# Shaping a minibinder against a Paenibacillus YheC/YheD family protein

Target, a YheC/YheD family protein from Paenibacillus: MLTQAGEPFDIRVLMQKNDRGRWAMTGMAARIGTPDSITSNLHGGGRAVSVLPFLKREYDPERAERLMEQLHAYSERIPPLLEARHGRLMEVGLDYGIDREARMWLLEVNSKPGRTVFRQTGEREAAVKSVENPILYARYVLGRHLRRVSP

Starting binder: DDDDDDDLFDGFAIFLWVTKIKDDDGRPVTRIEFELIISDDDDDDDDDAYYFSLSLEEDLDPEEFEHFQRLFTREFGGASDRIRIFIKFSSRQ

Every structure and outcome described here was computed, and none was measured.

## 1. Y50G + F52L

Binder loop residue Y50 grazed target R88, while strand residue F52 rested against R88 and V141. The modelled interface was essentially unchanged, so the starting design remained the baseline. G50 made no lasting contact and L52 kept only R88, but binder L54 picked up V141, perhaps compensating.

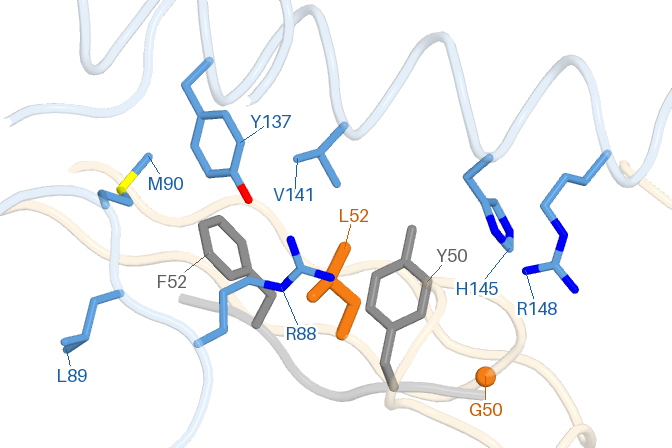
F52L and Y50G near target R88 and V141, with old side chains gray, new ones orange and target residues blue. The close-ups each come from a single predicted structure, whose polar contacts are dashed; the discussion ignores those that don't recur across predictions.

## 2. F52L + L56D

Alongside F52L, this variant replaced binder strand residue L56, which lay against target R115, V131 and P134. The pair was expected to hurt and was dropped. L52 shifted to target M90, and D56 found no stable partner. Since F52L had been tolerated before, the likelier cause was putting a short, charged side chain on a largely nonpolar patch.

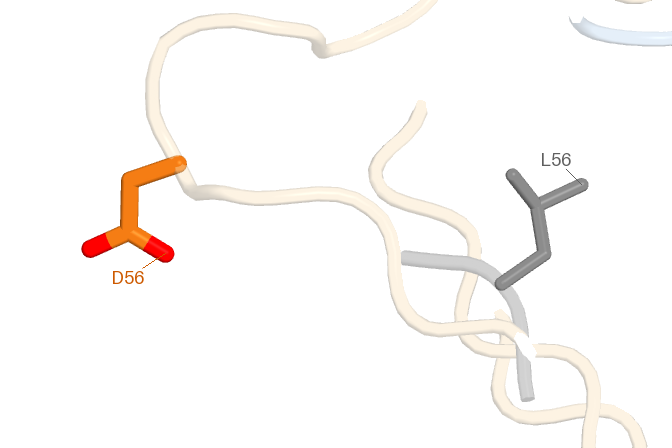
L56D, with the old binder overlaid on the new pose and no target residue close enough to draw.

## 3. D59Y + E64V

Both binder residues engaged target R119, strand residue D59 through a backbone hydrogen bond and helix residue E64 through packing and a salt bridge. The prediction hardly moved, and the baseline stayed. Y59 only brushed R119, and V64 skimmed target V128 and V131. Binder D23 paired with R119 instead, possibly covering the loss.

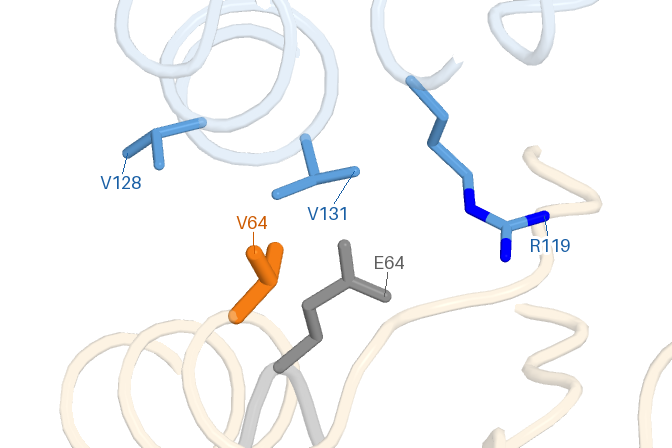
E64V beside target R119, V128 and V131.

## 4. E63K + L71K

On the binder helix, E63 formed a salt bridge with target R124, and L71 leaned on target E132 and I135. The modelled interface deteriorated, and neither swap was kept. The variant could not be placed reliably, so its contacts were unknown. K63 may have repelled R124, or K71 may have suited nonpolar I135 poorly.

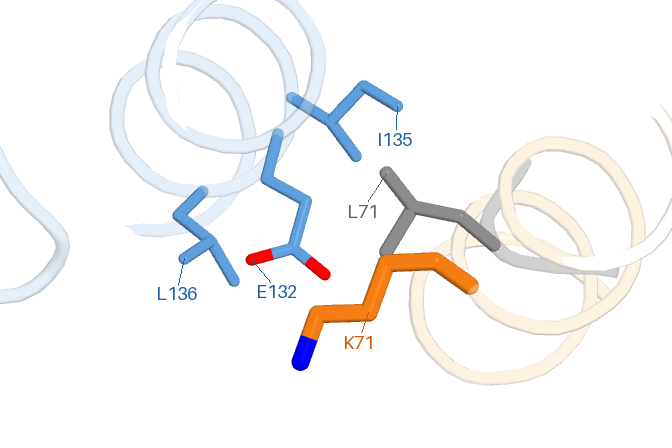
L71K with target E132, I135 and L136.

## 5. E58Q + D59S

Binder strand residue E58 lay along target R115 and paired with R119, to which D59 was also hydrogen-bonded. Swapping both made no appreciable predicted difference, leaving the baseline in place. Q58 still touched R115, while S59 disengaged. These links to R119 seemed dispensable, perhaps because binder E64 remained available.

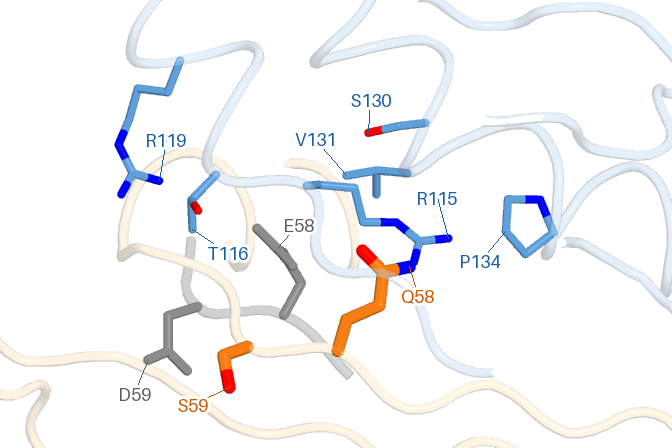
E58Q and D59S near target R115 and R119.

## 6. L36D + F52L

Binder strand residue L36 sat on target A138, and F52 on R88 and V141. This combination was expected to hurt badly and was discarded. No trustworthy pose emerged. Given the earlier tolerance of F52L, suspicion fell on D36, since burying a carboxylate against alanine sheds water without supplying a polar partner.

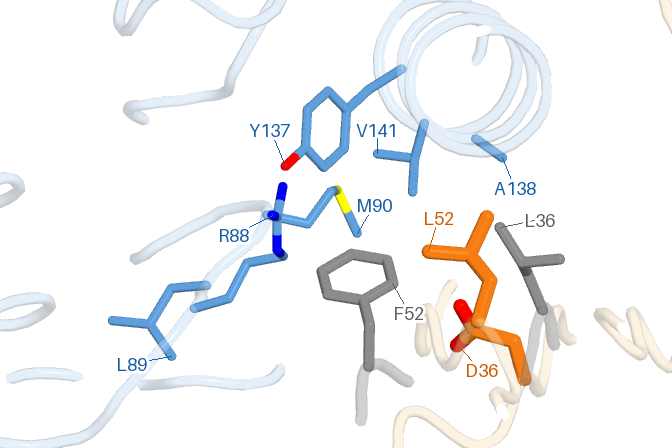
F52L and L36D overlaid on the earlier design's pose, near target R88, A138 and V141.

## 7. D40S + L60K + F76G

Binder loop residue D40 lightly touched target H145, and strand residue L60 grazed R119 and V131. Helix residue F76 spanned target I135, A138, R139 and L142. The modelled interface deteriorated sharply, and the baseline stood. The pose was too uncertain to read. Glycine at 76 removed a broad nonpolar contact and could have loosened the helix, though the other swaps may have contributed.

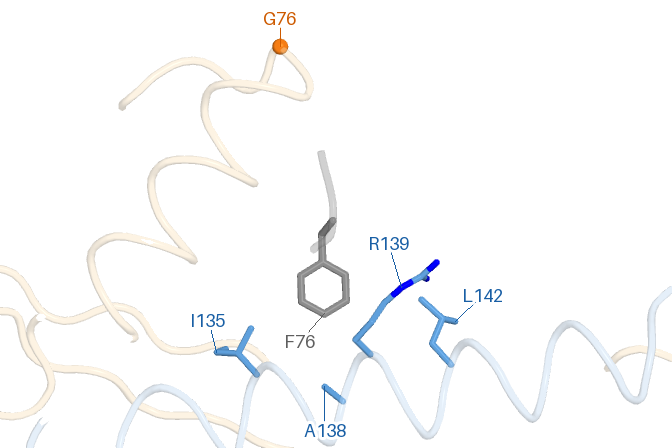
F76G overlaid on the earlier design's pose, with target I135, A138, R139 and L142.

## 8. D47N + H67D

Binder loop residue D47 just reached target R148, while helix residue H67 touched and hydrogen-bonded to target E132. The variant came out level in the predictions and was not adopted. Neither new residue held a contact, suggesting that the original interactions added little.

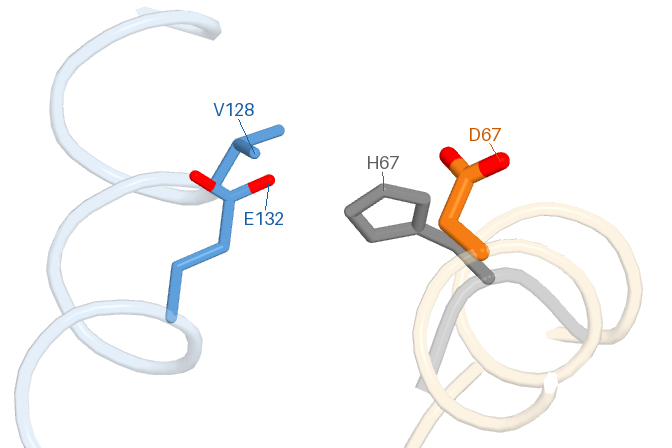
H67D near target V128 and E132.

## 9. L56W + E75V

Binder L56 contacted target R115, V131 and P134, and helix residue E75 lay against target L136 and R139. The modelled interface improved, making this the new baseline. W56 covered M90 and P134, while V75 met I135 and R139. Binder E57 and D61 also gained salt bridges to target K112 and R119, respectively. Fuller nonpolar coverage plausibly helped, but neither swap was tested alone.

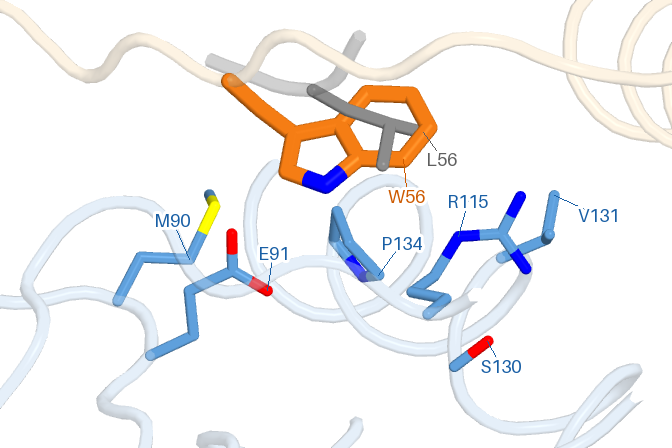
L56W among target M90, E91, R115, V131 and P134.

## 10. F9Y + E57F

Binder loop residue F9 had no regular target contact, whereas strand residue E57 paired with target K112. Together the swaps were expected to help, and both entered the baseline. Neither Y9 nor F57 consistently touched the target, so the contacts did not explain the gain.

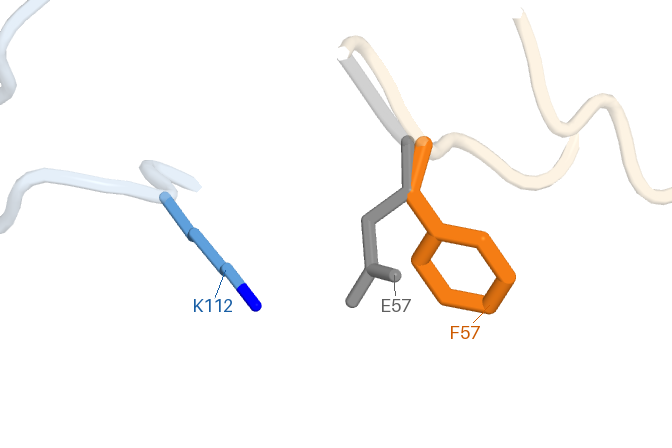
E57F beside target K112.

## 11. D43S + L54E + L60F

Binder loop residue D43 had no settled partner. On the strand, L54 nestled against target M90, Y137 and A138, and L60 touched V131. A large deterioration of the modelled interface ruled this variant out. The binder shifted, with E54 against target L89 and M90, F60 still on V131 and S43 grazing R148. A charge in the nonpolar site at 54 was the likeliest disruption.

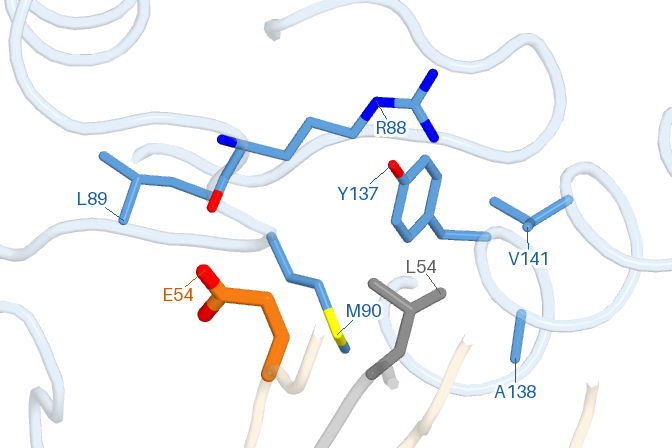
L54E near target L89, M90, Y137 and A138.

## 12. E63L + I83F

Binder E63 paired with target R124, and loop residue I83 rested on target L142. These swaps were expected to hurt, so the baseline held. L63 lost the salt bridge, and F83 only skimmed L142 and L146. Either the missing charge or a poorly fitting ring could have been responsible.

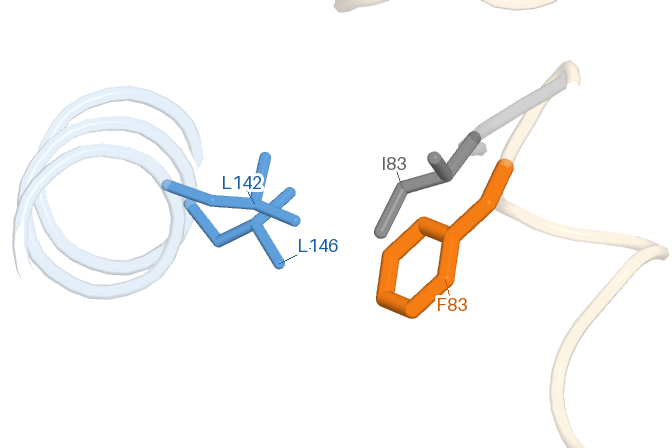
I83F beside target L142 and L146.

## 13. D40V + F52A

In this baseline, binder D40 formed a salt bridge with target R148, while F52 still covered R88 and V141. The modelled interface deteriorated, and the variant was set aside. Both new residues lost touch with the target. Valine could not pair with arginine, and alanine was probably too short to do what phenylalanine or leucine had done.

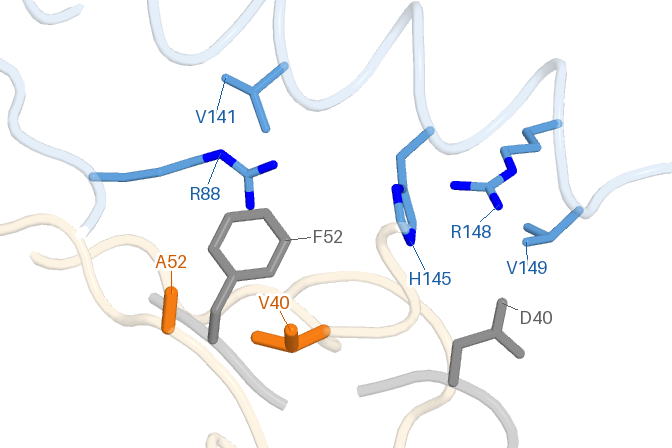
F52A and D40V near target R88, V141 and R148.

## 14. A13N + E35R

Binder A13 and E35, both on strands, had no persistent target contacts. The predicted outcome was neutral, and neither swap was retained. N13 and R35 also stayed clear of the target, which probably explained why their added polarity and charge reversal mattered little.

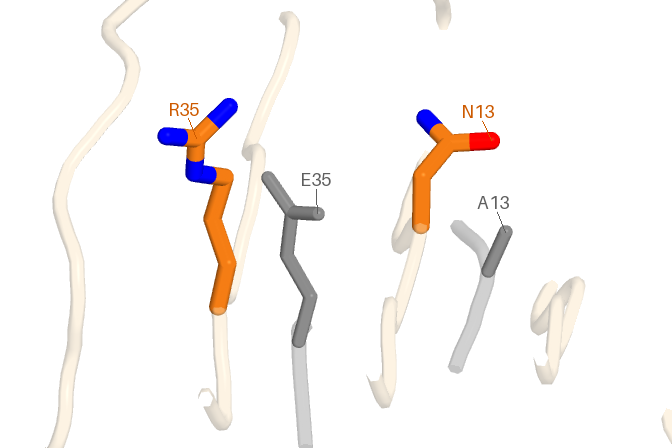
A13N and E35R, with no target residue near enough to draw.

## 15. I38T + E58M

Binder strand residue I38 touched target H145, and E58 now both lay against and paired with target R115. The modelled interface held steady, as did the baseline. T38 let go, while M58 spread across R115, V131 and P134. Its extra nonpolar packing may have offset the losses.

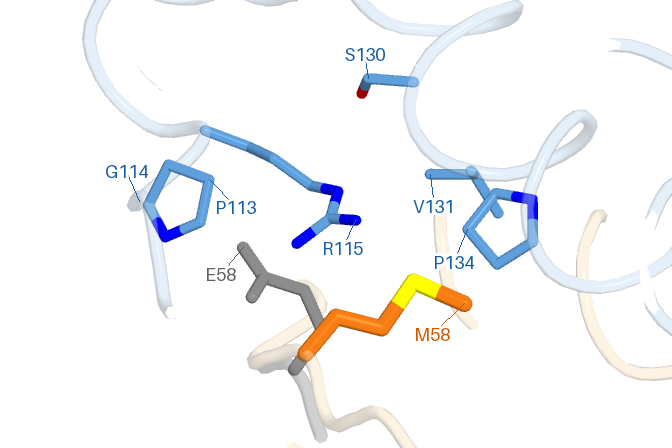
E58M near target R115, V131 and P134.

## 16. F12P + W17E + V29I

Binder loop residue F12 contacted target L142, H145 and L146, while strand residues W17 and V29 had no lasting partners. The modelled interface improved, and all three swaps joined the baseline. P12 kept L142 and H145, and E17 and I29 remained unengaged. Proline may have stiffened the loop, but the contacts offered no clear explanation.

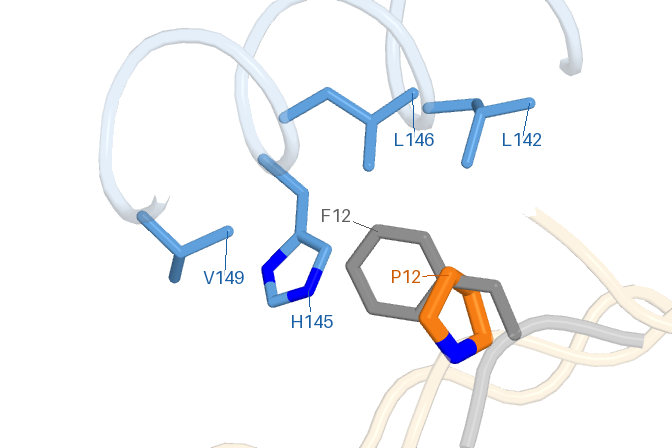
F12P beside target L142, H145 and L146.

## 17. F52G + F72M + V75I

Binder F52 covered target R88 and V141. On the helix, F72 brushed target I135, and V75 met I135 and R139. The variant was expected to hurt severely and went no further. G52 made no stable contact, M72 settled on I135, and I75 kept only R139. Echoing the alanine variant, lost bulk at 52 seemed the main suspect, and glycine may also have weakened the strand.

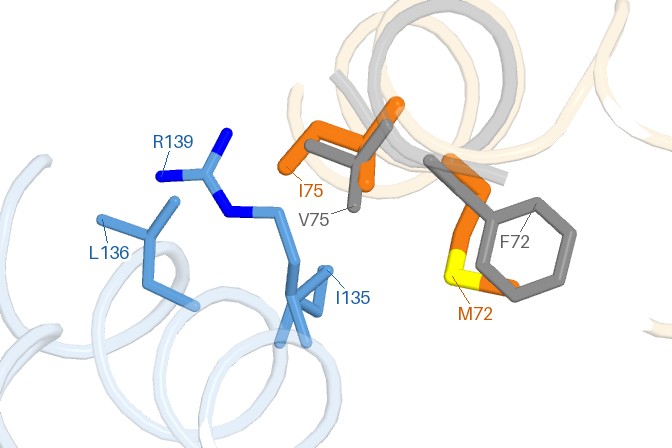
V75I and F72M near target I135, L136 and R139.

## 18. D40E + F52L

Binder D40 paired with target R148, and F52 lay on R88 and V141. Little changed in the prediction, so the baseline remained. E40 lost the salt bridge, but L52 preserved both contacts. This suggested that the setback with D40V + F52A owed more to the alanine.

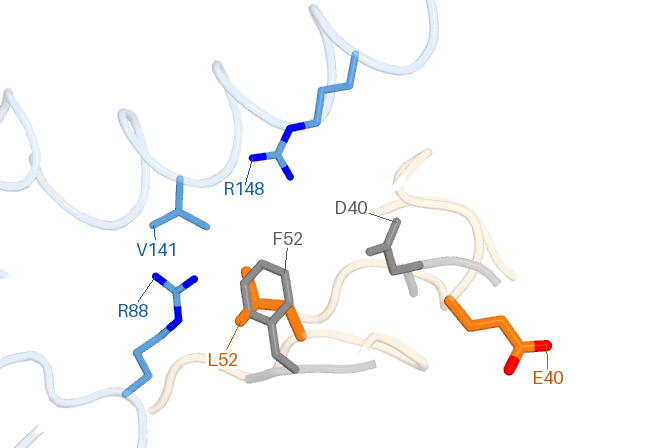
F52L and D40E near target R88, V141 and R148.

## The final design and what the target favors

The best design came from variant 16 and carried F9Y + F12P + W17E + V29I + L56W + E57F + E75V. Its modelled interface was far better than the starting one and was confidently predicted.

Final binder: DDDDDDDLYDGPAIFLEVTKIKDDDGRPITRIEFELIISDDDDDDDDDAYYFSLSWFEDLDPEEFEHFQRLFTRVFGGASDRIRIFIKFSSRQ

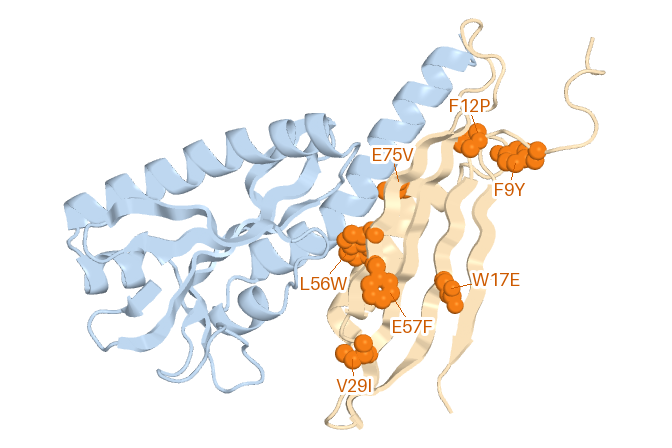
The final complex, with the target pale blue, the binder pale orange and side chains changed from the start as orange spheres.

The predictions favored nonpolar coverage of the target's helical face from V131 to L142 and of neighboring M90. On the binder's strands, that meant leucine at 36 near target A138 and V141, leucine at 54 against M90 and Y137, and phenylalanine or leucine at 52 against R88 and V141. Tryptophan at 56, covering M90, V131 and P134 and hydrogen-bonding to E91, arrived together with valine at 75. On the binder's helix, L71 and V75 met target I135, and F76 covered A138, R139 and L142, with loop residues P12 and I83 also on L142.

Binder acids paired with target R115, R119 and R148, but those at 40, 58, 59 and 64 could be replaced at little predicted cost. E63 was less clear, since both variants replacing it fared worse.

Although each came with other swaps, the changes the predictions argued against were acids at binder positions 36, 54 and 56, lysine at 71, alanine or glycine at 52, glycine at 76 and possibly phenylalanine at 83.